Designing a minibinder against an MmcQ/YjbR family protein

The target is an MmcQ/YjbR family DNA-binding protein from Phenylobacterium sp.: MTSPPPAAVPQASALRAAIQAMPGAGGSPLALPSARGVTLWKVMGRMFAIQTDAPKNQSVILKCDPHLAEILKQQYAGVGHRSHLDRRFWISVTLDADVPLAETQRLVAHSYDLVRAGLTRKQKAELEALAT

The starting design is a minibinder of 93 residues: NKKKKEKLYIKEMKEKFGKFIKAMIDIFESGKSKKEIIKESNEANQKNDEELLNVHLKYGADLDSPDVKKAQKEATDLYEKKVKPYEDKLKAQ

In silico complex, binder last:
């Protein structure tokens, strides 16, 4: 008799749904066996989130304003720089820990908005056309 | 093995970040308009993000390793020393 595997964490599913509602956002799993459960989220070809949904790693890597990142790291144990990306602008958020879902949702939106703000005028116009 | 892959990750990550730092300095010293410098620096930052992801995928380094964390901090500290003064000067314009 074995225990069932750990259930998928609720924040991971909620974040996927929120991201899928964002204009022009799309994701793909990494095709590597060692990267199972990793989704790379992009808007207009630019990364804004790397989500890991694996039994021992329920987390998301997000772009973040550096000043806000410093505040969040002091406020939440679940916010850090556990990331292969540039630690100046990318934070890690541990899901289903001390960061509430509403805050994690705001941080995903913040990352999307930061990346969107760096797009060209043509790309931004294309995104606005998709949203209408 | 794991320690050999970690050393290769650190070496290549620092090489890519170092080239990124040089590219940023070249952009800020280019004599181009503020608008063009901002555009090119954003593009360079995006390229750097993609290259850092690719280095990680190549070697699969342990992000919890103290040596990896130290190397990542050294790379970003070097950026703060060499590039941030240009960024601050541009913002003051």
């Amino acid at each position: 008799m074995t225990s069932p595997p750990p259930a998928a964490v609720p924040q991971a599913s909620a974040l996927r749904a929120a991201i899928q509602a964002m204009p022009g956002a799309g994701g793909s799993p990494l095709a590597l066996p060692s990267a199972r459960g990793v989704t790379l989220w992009k808007v207009m070809g630019r990364m804004f989130a790397i989500q890991t949904d694996a039994p021992k790693n329920q987390s998301v890597i997000l772009k973040c304003d550096p000043h806000l990142a410093e505040i969040l790291k002091q406020q939440y144990a679940g916010v850090g720089h556990r990331s292969h990306l540039d630690r100046r602008f990318w934070i890690s958020v541990t899901l289903d820990a001390d960061v509430p879902l509403a805050e994690t949702q705001r941080l995903v939106a913040h990352s999307y908005d930061l990346v969107r703000a760096g797009l060209t005028r043509k790309q931004k116009a294309e995104l606005e056309a998709l949203a209408t | 093995n794991k320690k050999k892959k970690e050393k290769l990750y650190i070496k290549e990550m620092k090489e890519k970040f170092g080239k990124f730092i040089k590219a940023m300095i070249d952009i800020f010293e280019s004599g181009k308009s503020k608008k063009e410098i901002i555009k090119e620096s954003n593009e360079a930052n995006q390229k750097n993000d993609e290259e850092l992801l690719n280095v990680h995928l190549k070697y699969g380094a342990d992000l919890d390793s103290p040596d990896v964390k130290k190397a990542q901090k050294e790379a970003t500290d070097l950026y703060e020393k060499k590039v941030k003064p240009y960024e601050d000067k541009l913002k003051a314009q």

The site on the target has a hydrophobic patch around L30, L40 and M47, a largely polar loop from H81 to F89 leading into W90, and a helix bearing V115 and G118. It is rich in basic residues, including R46, R82, R87 and R88. The binder faces it mainly with helices 2 and 3 and the loop between them.

All structures here are computed predictions, and every outcome comes from assessing the modelled interface, with nothing measured. Each mutant is made from, and compared with, the parent, meaning the best design so far. Substitutions are always in the binder.

Q: What does L63R do in the loop between helices 2 and 3?

A: It is predicted to weaken binding. The parent's leucine rests against target R82, S83 and H84, whereas the mutant cannot be placed on the target with confidence. A positive charge beside target R82 may be a poor exchange for compact nonpolar packing.

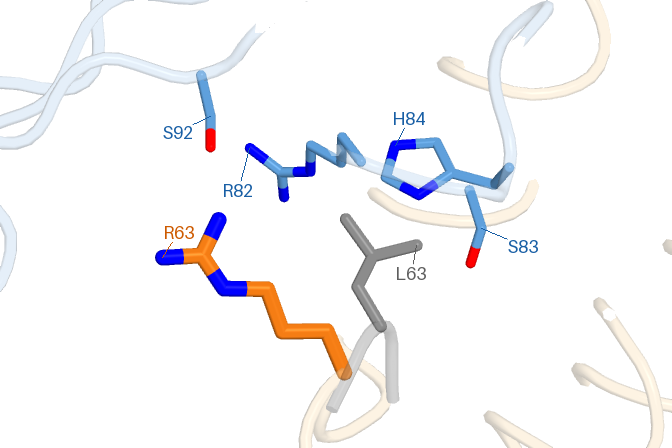
L63R beside target R82, S83 and H84, with the old side chain gray, the new one orange and target residues blue. Dashes in these pictures mark polar contacts in a single prediction; the text follows the consensus of the predictions, so the two can differ.

Q: How does L53V+L63A+K69E fare?

A: Predicted affinity is lower, and the binding mode is uncertain. In the parent, L53 on helix 2 nestles against target L40, M47 and H84, while K69 on helix 3 only grazes target R87. Shortening both leucines plausibly leaves gaps, though no single substitution can be blamed.

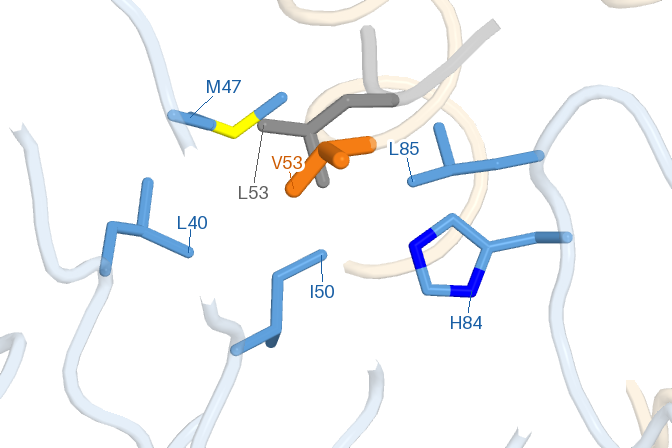
L53V among target L40, M47, I50 and H84.

Q: What happens with E50D+L52Q+L53F, all on helix 2?

A: Computed binding goes down sharply, with no dependable model of the complex. The parent's E50 skims target G45 and M47, and L52 lies against target L85 and D86. Glutamine makes that leucine position polar, and a rigid phenyl ring at 53 may fit less well than the branched chain it replaces.

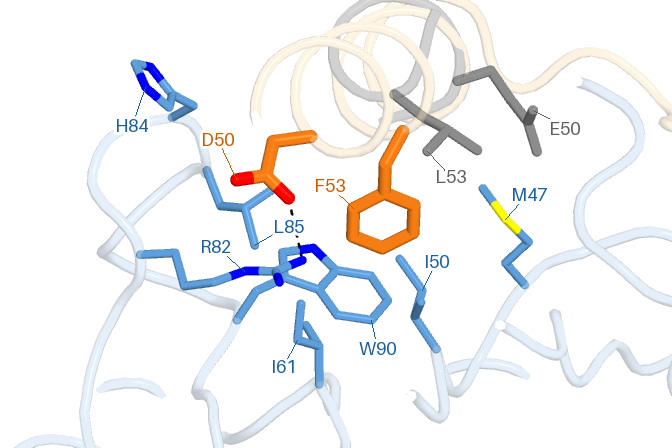
L53F and E50D near target M47, I50, H84 and L85.

Q: And E50D+L53E+K73Q?

A: Predicted affinity is much lower. No reliable arrangement emerges, but L53E would bring a carboxylate toward target L40 and M47, where shedding its water should be costly. That seems a likelier cause than changing E50 or helix 3's K73, both of which meet the target only lightly.

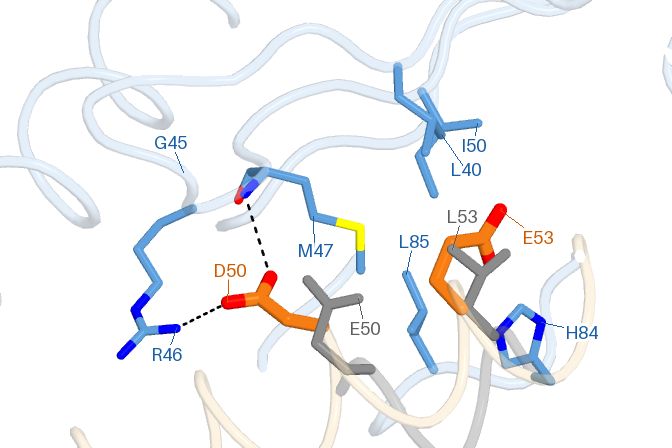
L53E and E50D with target L40, G45, M47 and H84.

Q: What is the effect of L57M+L63Q?

A: The pair is predicted to weaken binding greatly. The parent's L57, late in helix 2, meets target L30, while L63 covers target R82 to H84. Methionine is more flexible than leucine and glutamine more polar, so both contacts could loosen, but the mutant's placement is too uncertain to tell.

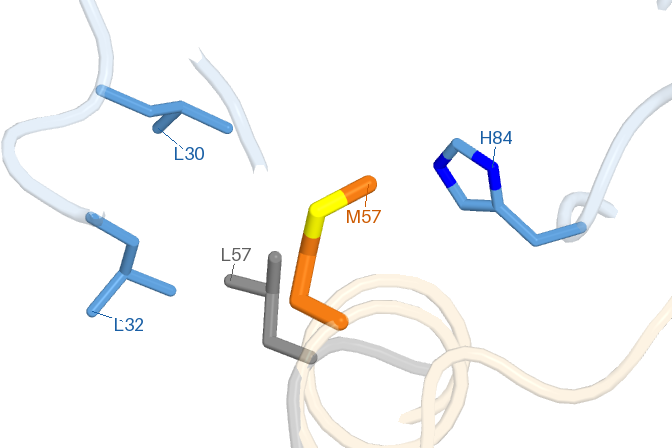
L57M overlaid on the parent's pose, near target L30, L32 and H84.

Q: Where does L52N+L63W lead?

A: Computed binding goes down, again without a trustworthy pose. Asparagine offers less nonpolar surface to target L85, and tryptophan may be too bulky beside target R82, S83 and H84. The starting design remains the parent.

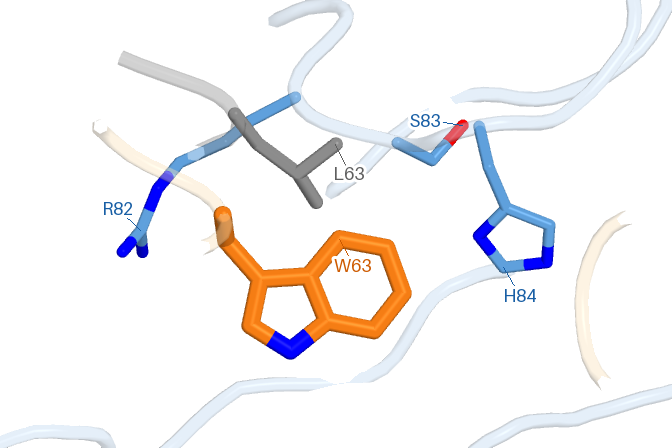
L63W against target R82, S83 and H84.

Q: What does Q46Y do on helix 2?

A: Predicted affinity is higher, and this mutant becomes the parent. Glutamine lies along target R46 and hydrogen bonds to it. Tyrosine gives up that bond but keeps the packing, reaches target G118 and hydrogen bonds to the backbone of target V115. The gain probably comes from a ring long enough to link the target's strand to its helix.

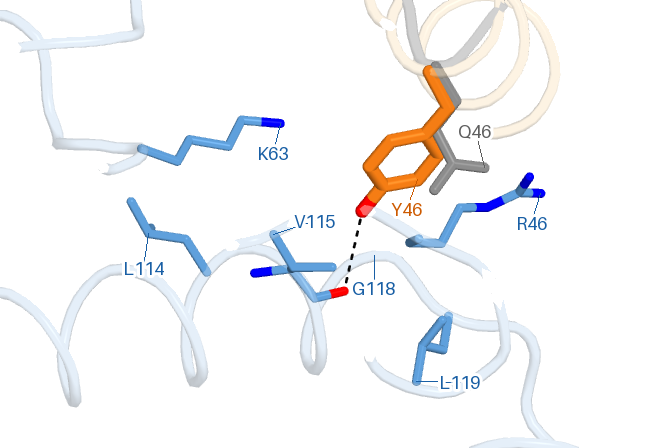
Q46Y with target R46, V115 and G118.

Q: How does Q72N, on helix 3, compare?

A: Computed binding goes down steeply. Glutamine hydrogen bonds to the backbone of target S83, which asparagine, one methylene shorter, hardly reaches. Binder F17 also loses target D86, and binder E80 loses target R88. Since the amide group is unchanged, reach appears to be what matters.

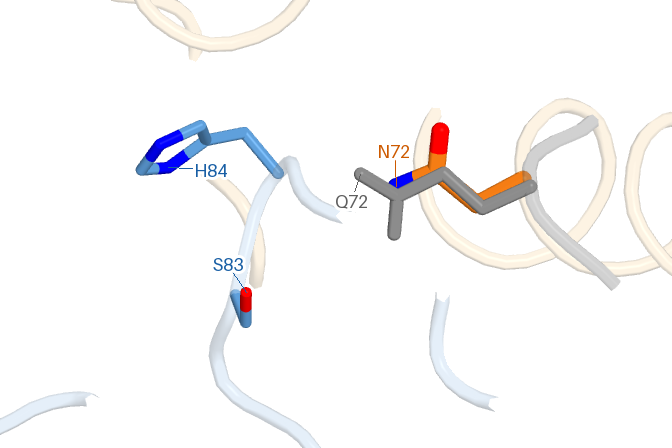
Q72N beside target S83 and H84.

Q: What comes of E50I+L52N+L53H?

A: Predicted affinity is far lower, and the complex cannot be modelled confidently. Both leucines facing the target's M47 and L85 region become more polar, while isoleucine removes a negative charge near target K42. Any of these changes, or their combination, could be responsible.

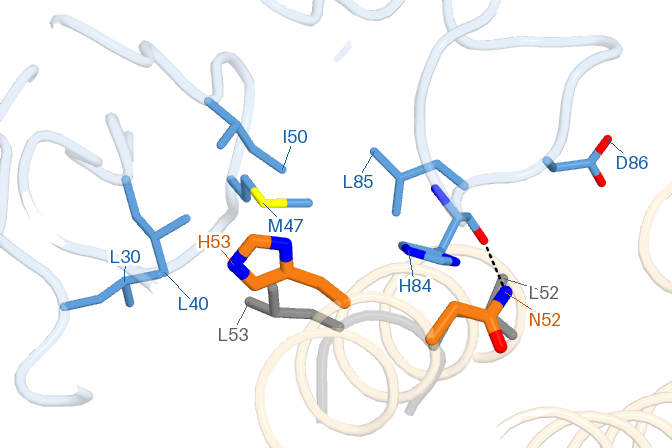
L53H and L52N near target L40, M47, H84, L85 and D86.

Q: What about L53Y+Q72N?

A: This is predicted to weaken binding markedly. Y53 trades target M47 for I50, and N72 leans on target H84 in place of the bond to S83. New backbone hydrogen bonds form to target H84 and S34, but binder F17, L52 and T76 lose target D86, L85 and R88 respectively. Q72N is damaging alone, so the tyrosine's share is unclear.

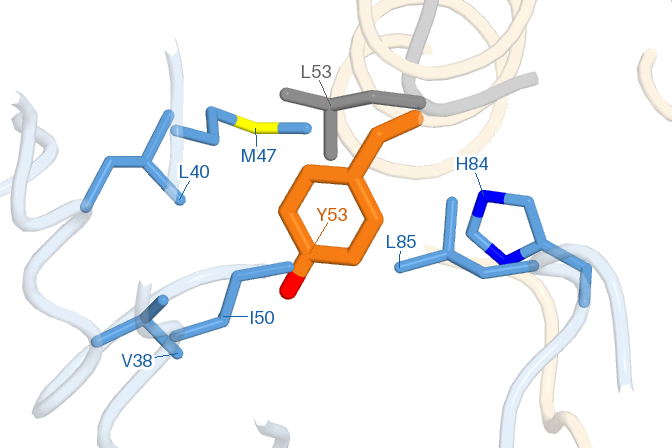
L53Y among target L40, M47, I50 and H84.

Q: How does the design respond to D49E+K73E?

A: Its predicted affinity is lower. On helix 2, D49 hydrogen bonds to target W90; the longer glutamate touches target L85 and W90 but loses the bond. E73 gains a salt bridge to target R87, which lysine only brushes. One reading is that the new charge pair cannot repay the loss of a well-placed aspartate.

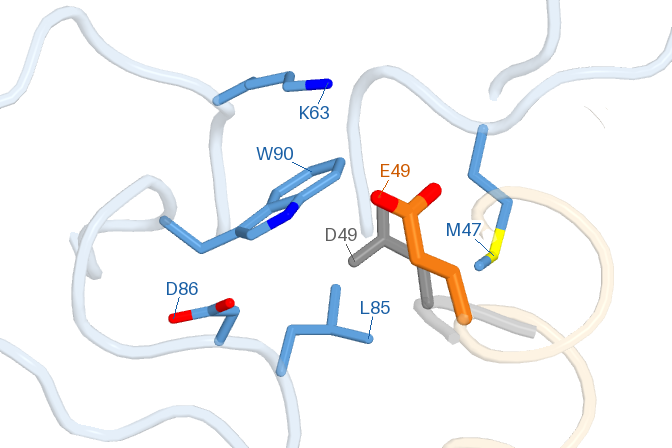
D49E with target K63, L85 and W90.

Q: What follows from F17H+L53I+E80N, one substitution in each helix?

A: Computed binding goes down a long way. H17 lacks the phenylalanine's contact with target D86, N80 retains little contact with target R88, and I53 exchanges target L40 for I50. Binder L57 picks up target S34 and A35, but L63 and T76 let go of target S83 and R88. Together these suggest a looser hold on the target's long loop.

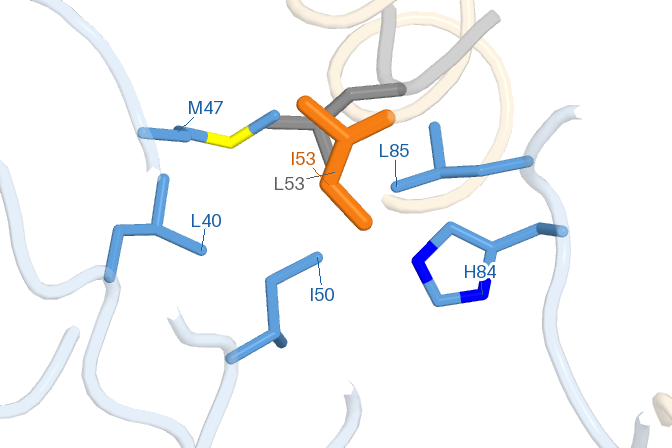
L53I among target L40, M47, I50 and H84.

Q: What does H56G+T76S do, on helices 2 and 3?

A: It is predicted to strengthen binding, and both substitutions are carried forward. Glycine gives up most of the histidine's contact with target H84, and serine keeps target R87 but loses R88. Binder L53 shifts from target H84 to I50. Smaller side chains may let helix 2 settle toward the hydrophobic patch, though the contacts, mostly losses, do not clearly explain the gain.

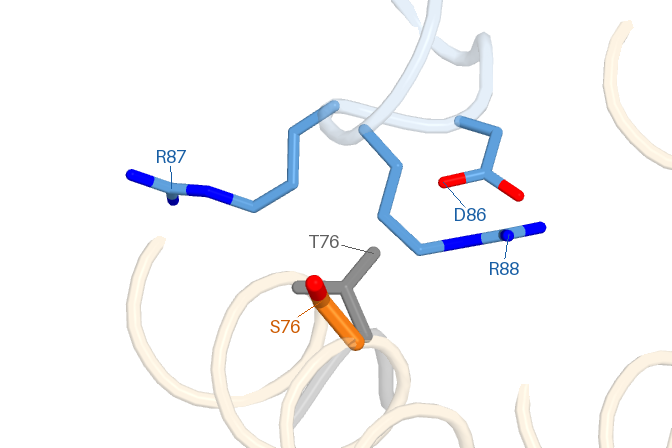
T76S beside target D86, R87 and R88.

Q: How does E43K+Y46E turn out?

A: Predicted affinity is much lower. The parent's E43, on helix 2, forms a salt bridge with target R46, while K43 makes no lasting contact. E46 supplies its own bridge to that arginine, so the charge pair moves and the ring is lost. A bridge from position 46 apparently cannot replace E43 and Y46 together.

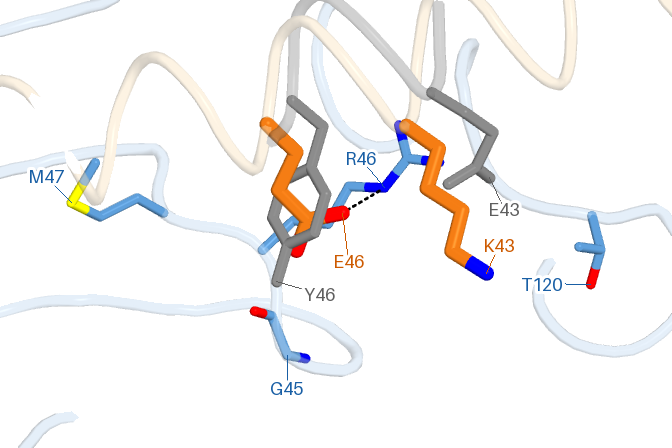
Y46E and E43K near target G45, R46 and M47.

Q: And E50V+L52S+V55T, along the same helix?

A: Computed binding goes down heavily, leaving no convincing pose. The parent's V55 has no persistent target contact, so suspicion falls on the others. Serine offers little to cover target L85 and D86, and valine removes the acid near target K42. All three new residues also tend to suit helices poorly.

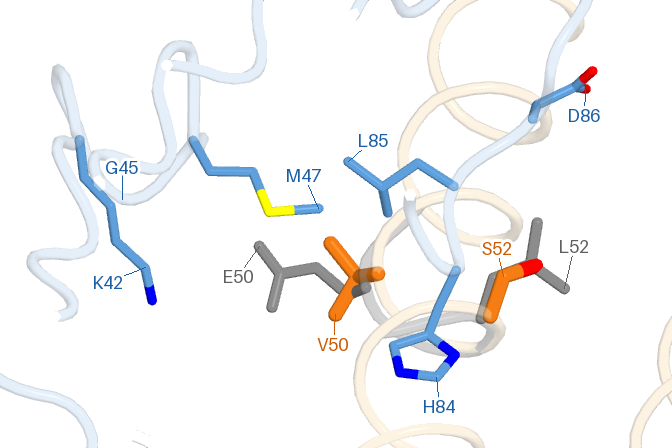
E50V and L52S overlaid on the parent's pose, near target K42, M47, L85 and D86.

Q: What is the result of Y9F+E43Q+L52E?

A: It is predicted to weaken binding substantially. F9 on helix 1 meets target H84 more fully, E52 keeps target L85 and hydrogen bonds to the D86 backbone, and binder E50 pairs with target K42. However, Q43 loses the bridge to target R46, and binder F17 and L57 lose target D86 and L32. The missing bridge and a new acid beside target D86 are both plausible costs.

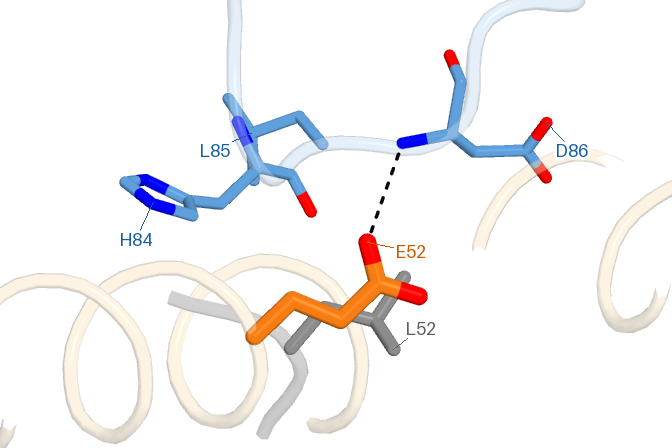
L52E with target H84, L85 and D86.

Q: How does F17Y+K39D+K73Q fare?

A: Computed binding goes up, making this the parent. Y17 keeps the ring contact with target D86 and adds a hydrogen bond. Q73 hydrogen bonds to target R87, where lysine offers a like charge, and D39 on helix 2 just reaches target T120. Binder E50 also bridges to target K42, and Y79 meets target F89. New bonds and less positive charge near a basic site may both contribute.

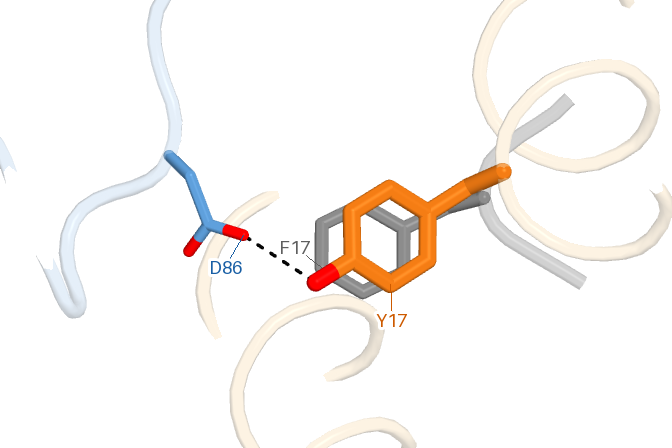
F17Y beside target D86.

Q: What happens with N45Q+L53H+K84L?

A: Predicted affinity is higher, and all three are kept. Q45 on helix 2 reaches target F89, where asparagine has no stable contact. H53 retains target M47 but loses L40 and I50, and position 84 on helix 3 stays at the fringe of target R88. L53H also appears in the much weaker predicted binder E50I+L52N+L53H, so histidine may simply be tolerated here while its companions supply the gain.

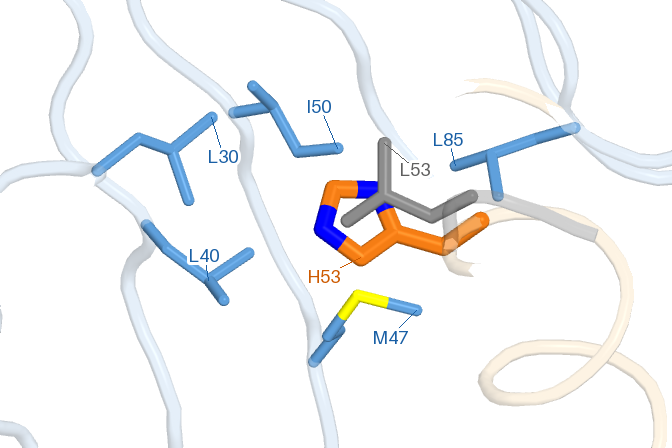
L53H among target L40, M47 and I50.

Q: What does Y17N+D49L do?

A: It is predicted to weaken binding severely, and the mutant finds no reliable placement. The parent's D49 forms a salt bridge with target K63 and a hydrogen bond with target W90, neither of which a leucine side chain can make. Asparagine at 17 is probably too short to match the tyrosine's hold on target D86.

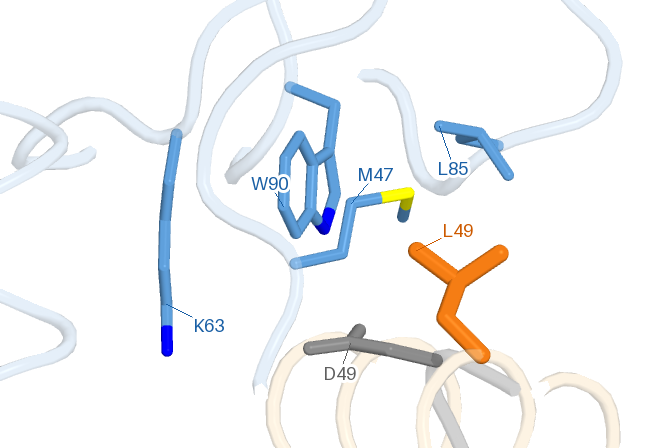
D49L near target K63, L85 and W90.

The best design overall is Q46Y+H56G+T76S+F17Y+K39D+K73Q+N45Q+L53H+K84L, with a confidently modelled interface and much higher predicted affinity than the start: NKKKKEKLYIKEMKEKYGKFIKAMIDIFESGKSKKEIIDESNEAQYKNDEELHNVGLKYGADLDSPDVKKAQQEASDLYEKKVLPYEDKLKAQ

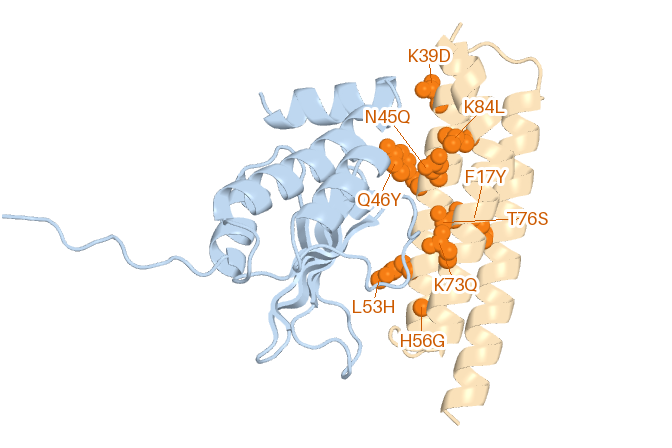
The whole final complex, with the target pale blue, the binder pale orange and side chains that differ from the start as orange spheres.

Q: What does this target want from a binder?

A: The clearest lessons come from single substitutions. The predictions favor tyrosine at binder position 46, spanning target R46 and the helix at V115; glutamine at 72, long enough to reach the backbone of target S83; and leucine at 63, against target R82 to H84.

With less certainty, since these positions change only in groups, they favor acids facing the target's bases: D49 at target K63 and W90, E43 at target R46, and E50 at target K42. They also favor leucines at 52 and 57, tyrosine at 17 for target D86, and glutamines at 45 and 73 for target F89 and R87. Small residues are accommodated at 56 and 76. Position 53, facing target M47, takes leucine or, in one setting, histidine.

The predictions argue against shortening Q72 or placing arginine at 63. More tentatively, they discourage making 52 polar, putting an acid at 53, lengthening or neutralizing D49, and removing the negative charge at 43. Added contacts alone are a poor guide, as several mutants gain hydrogen bonds or salt bridges and still have lower predicted affinity.